# Shaping a minibinder for MOB kinase activator-like 2

Our target was MOB kinase activator-like 2, with this sequence: MRLLVDLPAGLDYNEWLASHTMALFDHVNLVYGTVSEFCTPSGCPDMTGPGQKIYLWFDEKGKKTKVAAPQYIDYVMTFIQKTISDETIFPTKYANEFPSSFESIVRKIVRLLFHVVAHLYAAHFKEVALLGLHTHLNLTFAHLTALHHRFALIDAKETEVLQDLEVALRLTEDPTAEASSEDACDAASEATETDSRTHLQDEASSDNKS

And we started from this 74-residue minibinder: MSEEEFKELLKKYSENSEELGELYIRFIEFAAENPGSKISLRDLYREYKPILYKKMAELKELARRIREFLRERR

Here is the predicted structure of the unmutated complex.
Amino acid sequence: MRLLVDLPAGLDYNEWLASHTMALFDHVNLVYGTVSEFCTPSGCPDMTGPGQKIYLWFDEKGKKTKVAAPQYIDYVMTFIQKTISDETIFPTKYANEFPSSFESIVRKIVRLLFHVVAHLYAAHFKEVALLGLHTHLNLTFAHLTALHHRFALIDAKETEVLQDLEVALRLTEDPTAEASSEDACDAASEATETDSRTHLQDEASSDNKS
Amino acid sequence: MSEEEFKELLKKYSENSEELGELYIRFIEFAAENPGSKISLRDLYREYKPILYKKMAELKELARRIREFLRERR
């Protein structure tokens, strides 16, 4: 995925960002749309992420509002769809220029899409997996993460809630192959299942250390 | 609906989900391989949208049928 998001020589940066942003939006919308019947105001009264994170909606005046997850996601998708359809922001003709604020707009879009992906993992992953969409969700998350890392689109603090998943999916590789093969897999398993008290023994015992 | 029909429904759902993932990868790969193209990547994505939305609608309908079958057995 990392090589696929690298800006090709001779291609306009804003055109590259626009293309990836549109693809991310459609694929996040697809995964959510398939499981949206499980995302109800009674089941998801807050917009949650991993680790009991709660996302608040900011209206146009900057006022924070607590909204149920299905309403939050509807606001996100409606905003993004309107923005992508706006010719003054996402021009469709080569002669038209992107606004000078285009990257800032993309950062907002990608951050909001991250909130939706985080909610799907935190609240609806069983339904996603039951329907066989978990590999598609993982691929969409890998694409979002690679794009964000390549162009620094989201604050690292905001993506920490899914950092263990980034490591488990090998989206955060070291230059050396050995670092990616061993610790990333074990860390992801332990982070998602248990807050284990046996951390010293796990390190020492099971994998041919002696 | 029979148990056999349900197994076929699950198989069809899995196959359609896999095809959607492949369309996603193919779009990204095409973008990376054609950096000097005069065709806008956004215009190319618009040609994919009808196919993507058709697959989306099919998956939503299959998911509805799967859910109804599971609800009836519970």

The site lay mostly on the target's helices, taking in the stretch from Glu15 to Phe38 and another from Leu131 to His143, along with a loop around Thr92. The binder had two main helices to offer it, although the starting design could not be placed on the target with confidence. Every complex here was modelled, so the binding outcomes are predictions, not measurements. A script chose the swaps, making each candidate from the best design so far.

## The binder's loop and second helix

We began in the binder's loop, with arginine in place of Pro35. Without a reliable pose, the proline had no contacts to report. I'd call this swap neutral for predicted binding. The model still couldn't settle on a placement, so there was no structural explanation to offer, and we kept the starting design.

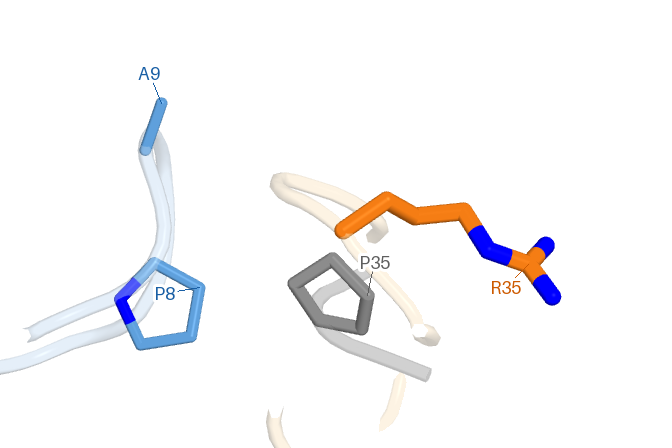
Arginine in place of Pro35 near the target's Pro8 and Ala9, with the old side chain gray, the new one orange and target residues blue, as in all the close-ups. Each close-up shows one of several predicted models, with close polar atoms joined by dashes; the description keeps to bonds found in a majority of the models.

Next came arginine in place of Lys49, on the second helix, where the lysine likewise had no known partner. The change seemed to help predicted binding. A confident pose appeared, with Arg49 forming a salt bridge to the target's Asp26. Both residues are positive, but arginine reaches a little farther and ends in a broad, flat group, which may have suited this patch better. This became the best design so far.

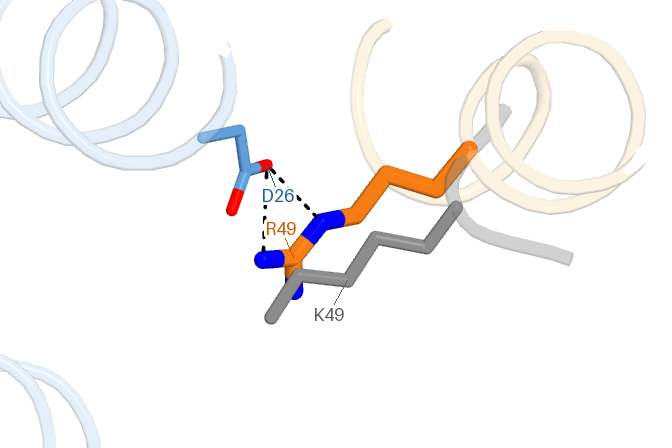
Arginine in place of Lys49, with the target's Asp26.

## Along both binder helices

On the first helix, we tried phenylalanine in place of Tyr24. The tyrosine lay against the target's His27, Leu139 and His143, and hydrogen-bonded to His143. When we put phenylalanine there, predicted affinity fell. The pose became uncertain again. These residues differ only by a hydroxyl, so I suspect its hydrogen bond was helping to locate the helix. We kept the tyrosine.

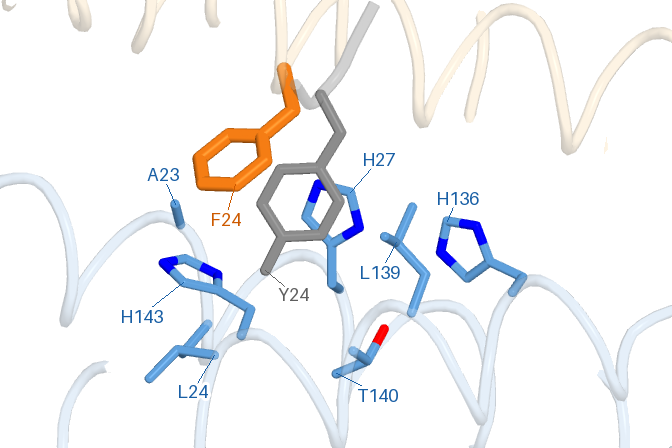
Phenylalanine in place of Tyr24, among target residues including His27, Leu139 and His143.

Then came a pair of swaps on the second helix: alanine in place of Arg49, which had bridged to the target's Asp26, and glycine in place of Leu70, which had rested on the target's Leu130. According to the prediction, the pair made the binder worse at holding the target. No dependable pose remained. Both swaps removed most of a side chain, and glycine also tends to loosen a helix, so either could have been responsible. Neither was kept.

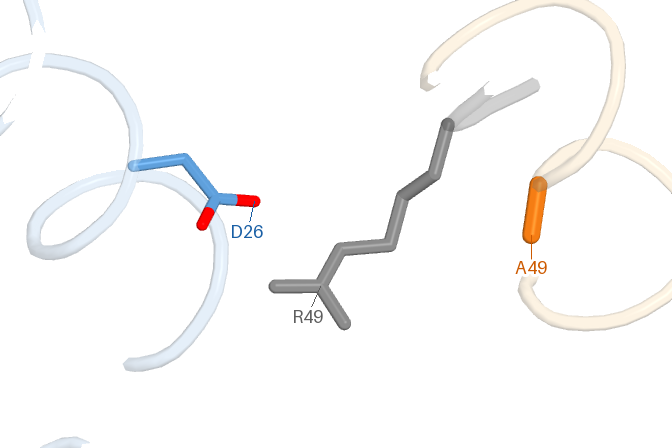
Alanine in place of Arg49, with the target's Asp26.

## Facing the target's His136 and His143

The next candidate had leucine in place of Gly21, a first-helix residue that only grazed the target's His136 and Leu139. I'd call that a predicted winner. Leu21 settled against the target's Thr135, His136 and Leu139. Elsewhere, binder Arg46 picked up the target's Thr92, while binder Leu20 lost touch with His27. Leucine probably filled space that glycine had left empty, and it is also more comfortable in a helix. We carried it forward alongside Arg49.

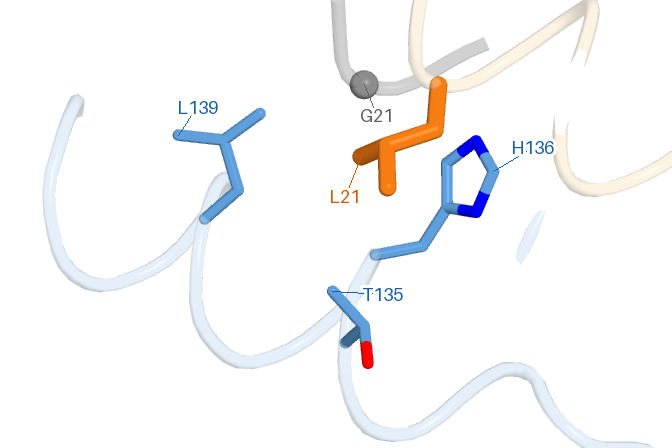
Leucine in place of Gly21, with the target's Thr135, His136 and Leu139.

On that background, we combined phenylalanine in place of Tyr24 with leucine in place of Tyr45. Tyr24 had kept its earlier contacts and now also touched the target's Thr140. Tyr45, on the second helix, lay on the target's Met22, Ala23 and Asp26, with a hydrogen bond to Asp26. The change seemed to hurt predicted binding badly. The model could no longer place the binder with any assurance. Hydrogen-bonding groups had gone from both helices at once, so we couldn't divide the blame, and we dropped the pair.

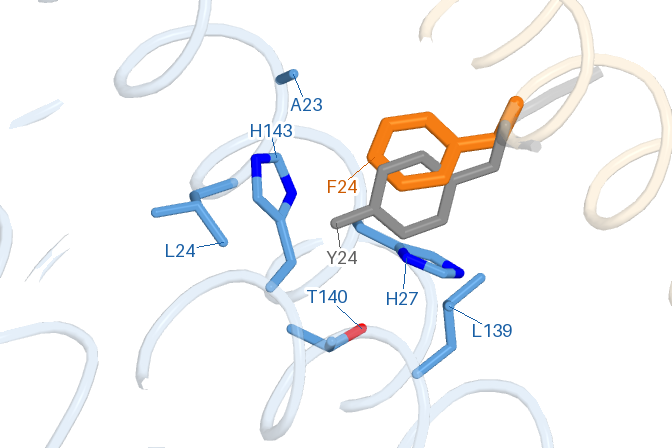
Phenylalanine in place of Tyr24, with target residues including His27, Thr140 and His143.

What about phenylalanine in place of Tyr24 by itself, now that Leu21 was present? The tyrosine, remember, sat against the target's His27, Leu139, Thr140 and His143, hydrogen-bonded to that last histidine. When we made this swap alone, predicted affinity fell sharply. This time there was a pose to inspect, and Phe24 touched only the target's Ala23 and His143. Along the same helix, binder Tyr13 lost its hydrogen bond to the target's Leu131, Leu21 left Thr135, and Phe27 left Ala23. That suggested the hydroxyl helped seat the whole helix, and Tyr24 stayed.

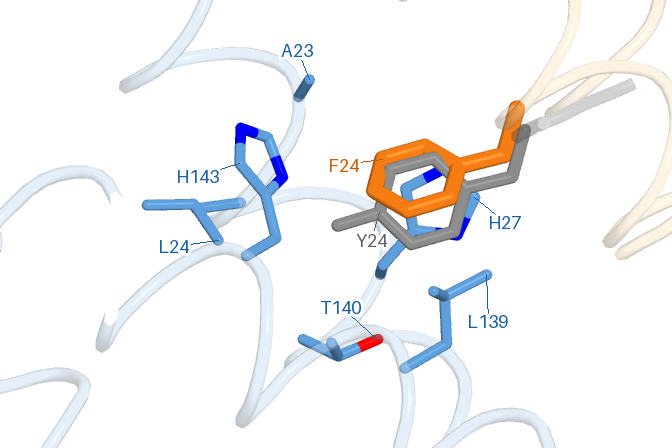
Phenylalanine in place of Tyr24, beside the target's Ala23, His27, Leu139 and His143.

Further back on that helix, we tried histidine in place of Tyr13. This tyrosine leaned on the target's Leu131 and hydrogen-bonded to its backbone. According to the prediction, histidine left the binder worse at holding the target. His13 made only glancing contact with Leu131. Its smaller, more polar ring was probably a poorer partner for a leucine, and we didn't keep it.

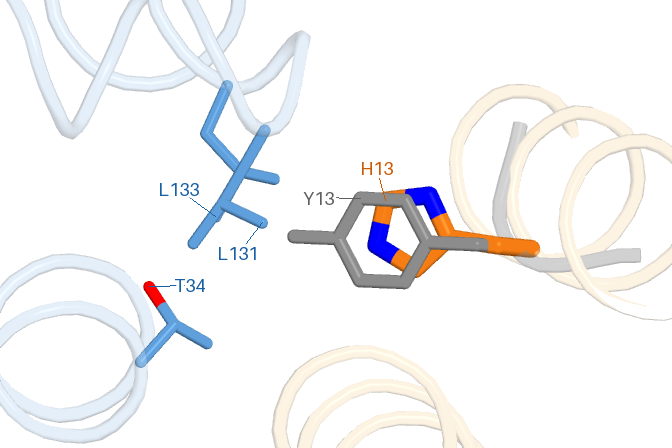
Histidine in place of Tyr13, with the target's Thr34, Leu131 and Leu133.

Then we tried valine in place of Tyr24, whose ring spanned the target's His27, Leu139 and Thr140 and whose hydroxyl reached His143. I'd call valine a heavy loser in the prediction. The binder's placement became unreliable. Valine lacks the hydroxyl, as phenylalanine did, and gives up the ring too, so it presumably could neither fill the space nor make the bond. The best design so far was unchanged.

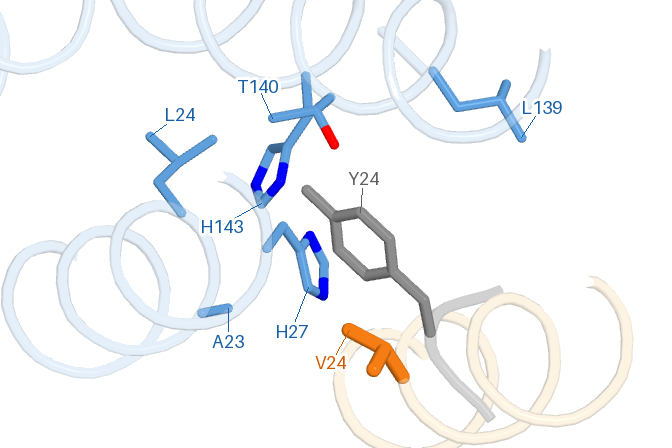
Valine in place of Tyr24, with target residues including His27, Leu139, Thr140 and His143.

## The target's Asp26 and Glu37

Back on the second helix, we had histidine in place of Arg49 and serine in place of Arg67. Arg49 had paired with the target's Asp26. Arg67 had formed a salt bridge with the target's Glu37, lain against Glu37 and Phe38, and hydrogen-bonded to the backbone of Thr34. The double change seemed to hurt predicted binding severely. No trustworthy pose emerged. Two long, charged side chains had become shorter and largely neutral, which may have cost both reach and attraction, but this candidate couldn't separate the two swaps. We discarded it.

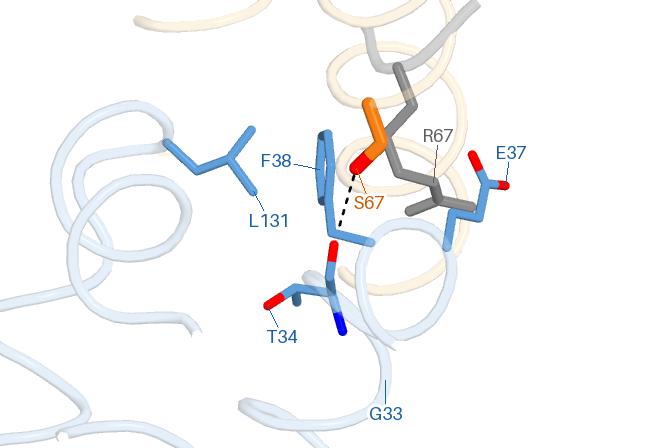
Serine in place of Arg67, with target residues including Thr34, Glu37 and Phe38.

A single swap followed, methionine in place of Arg49, the partner of the target's Asp26. When we put methionine into the binder, predicted affinity roughly held. Met49 lay against the target's Met22, and binder Arg67 gained contact with Leu131. Meanwhile binder Leu41 lost the target's Leu11 and Trp16, and binder Arg42 lost its packing on Glu15. So the salt bridge was apparently dispensable here, perhaps because a long nonpolar side chain could compensate by packing. With no clear gain, we stayed with arginine.

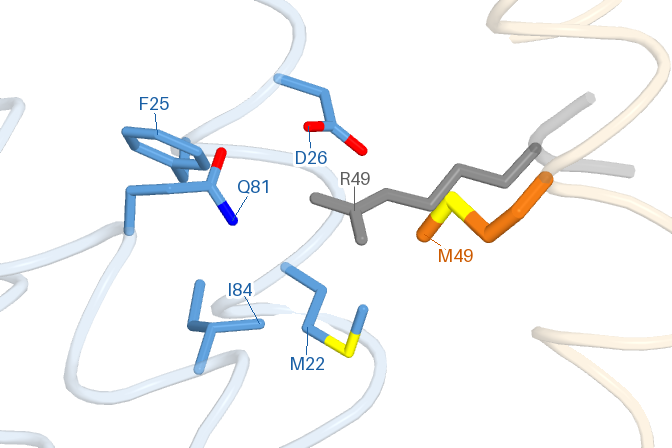
Methionine in place of Arg49, with target residues including Met22 and Asp26.

## From the target's Trp16 across to Leu131

Next came phenylalanine in place of both Leu41 and Tyr45, a turn apart on the second helix. Leu41 had touched the target's Leu11 and Trp16. Tyr45 had covered the target's Met22, Ala23 and Asp26 and hydrogen-bonded to Asp26. According to the prediction, these swaps made the binder better at holding the target.

Phe41 lay against the target's Ala18, Met22, Phe90 and Phe98, with backbone hydrogen bonds to Glu15 and Ser19, while Phe45 met Met22 and Thr92. Binder Leu44 reached the target's Ser19. Binder Arg42 traded packing on Pro91 and Phe98 for Thr92 and a hydrogen bond to the Asn96 backbone, and Arg46 lost its packing on Thr92. The rings seemed to suit the nonpolar patch between the target's helix and loop, though neither could take the credit alone. We carried both forward.

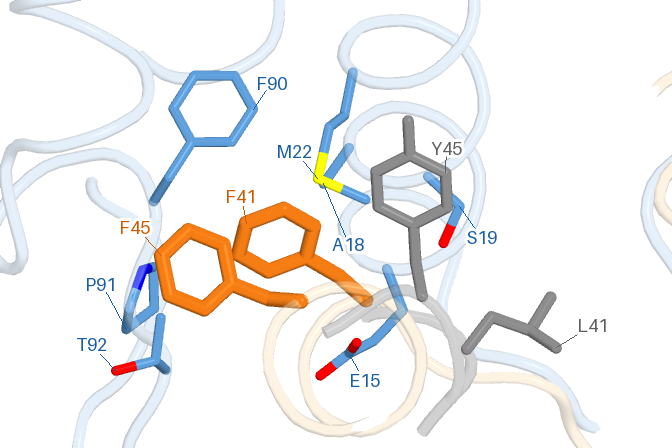
Phenylalanine in place of Leu41 and Tyr45, with target residues including Ala18, Met22, Phe90 and Thr92.

On the first helix, we paired valine in place of Leu10 with histidine in place of Tyr13. Leu10 had no consistent target contact, while Tyr13 still rested on the target's Leu131 and bonded to its backbone. I'd call this pair a predicted loser by a wide margin. Val10 found no lasting partner either. His13 kept the hydrogen bond but lost the packing, and binder Met56 came away from the target's His27. Poor packing on Leu131 would fit both histidine candidates, although valine might also have disturbed the binder's own helix. Neither swap was kept.

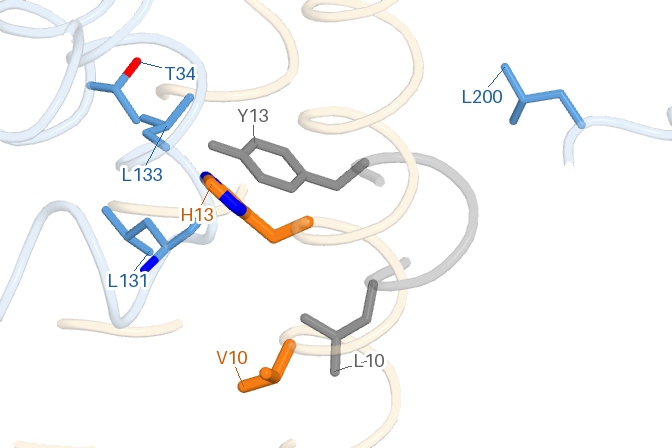
Histidine in place of Tyr13 and valine in place of Leu10, with target residues including Thr34, Leu131 and Leu133.

Then we made a swap on each helix, phenylalanine in place of Ile28 and of Leu44. Ile28 had touched the target's Met1, Leu4 and His143, and Leu44 the target's Ser19 and Met22. The change seemed to help predicted binding a great deal.

Phe28 faced a different patch, the target's Trp16, Ser19, His20 and Ala23, while Phe44 kept the leucine's partners and added Ala23. Binder Ser17 gained a hydrogen bond to the target's His136, Leu20 settled against that histidine, and Tyr24 exchanged Thr140 for Ala23. Binder Ala32 lost the target's Leu4, and Phe41 lost its backbone bond to Ser19. My reading is that small residues like Ser19 and Ala23 left room for broad rings to lie close to the target's helix. The pair, never tested separately, went into the best design so far.

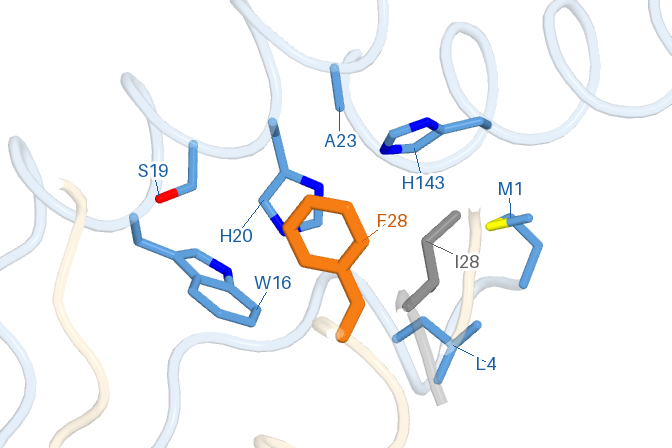
Phenylalanine in place of Ile28, with target residues including Trp16, Ser19, His20 and Ala23.

We then tried phenylalanine in place of Tyr24 together with valine in place of Phe28. Tyr24 lay on the target's Ala23, His27, Leu139 and His143, still bonded to His143, and Phe28 covered the target's Trp16, Ser19, His20 and Ala23. When we put these into the binder, predicted affinity dropped steeply. The pose was again in doubt. Losing the hydroxyl had been costly before, so the drop couldn't be assigned to the valine, and we kept neither swap.

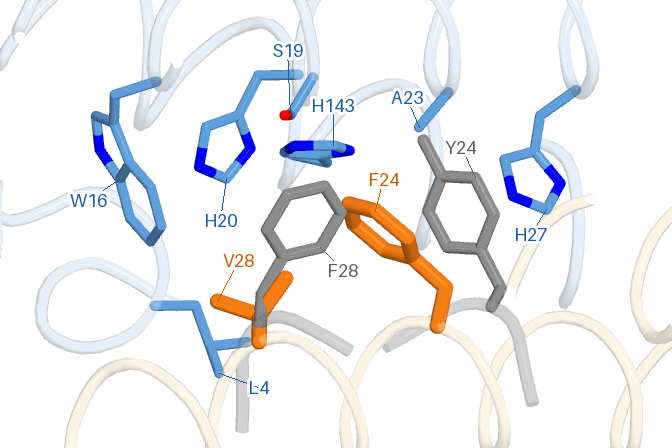
Phenylalanine in place of Tyr24 and valine in place of Phe28, with target residues including Trp16, Ala23, His27 and His143.

## The interface as a whole

The best design overall carried leucine in place of Gly21, arginine in place of Lys49, and phenylalanine in place of Ile28, Leu41, Leu44 and Tyr45. It had a confidently modelled interface and was predicted to bind far better than the start.

Here is its sequence: MSEEEFKELLKKYSENSEELLELYIRFFEFAAENPGSKISFRDFFREYRPILYKKMAELKELARRIREFLRERR

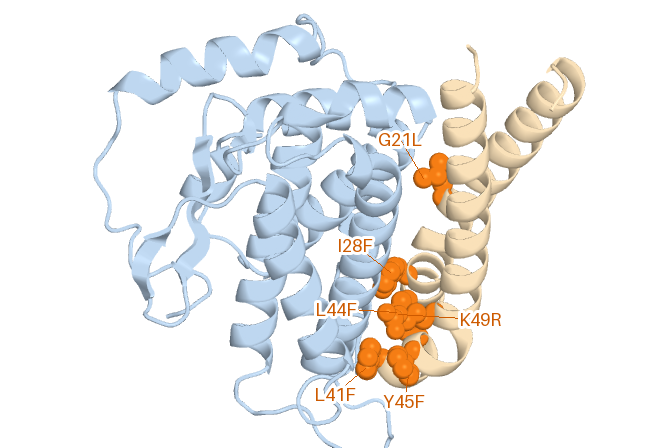
The whole final complex, with the target pale blue, the binder pale orange and side chains that differ from the start as orange spheres.

So what did this target want? On the binder's first helix, the predictions favored tyrosine at 24, hydrogen-bonded to the target's His143, and tyrosine at 13, against Leu131. They also favored leucine at 21, filling the space by Thr135, His136 and Leu139. Across the middle, they favored phenylalanines at binder positions 28, 41, 44 and 45, covering the target's helix from Glu15 to Ala23 and reaching its neighboring loop, though that evidence came in pairs.

Around those rings, the modelled interface matched binder arginines to target acids: Arg42 to Glu15, Arg49 to Asp26, and Arg67 and Arg71 to Glu37. Only position 49 was tested alone, and methionine did about as well there as arginine.

The predictions argued against histidine at 13 and, more tentatively, against the paired swaps that shortened side chains at 49, 67 and 70. Most consistently, they argued against giving up Tyr24, even for a phenylalanine that differed by only a hydroxyl.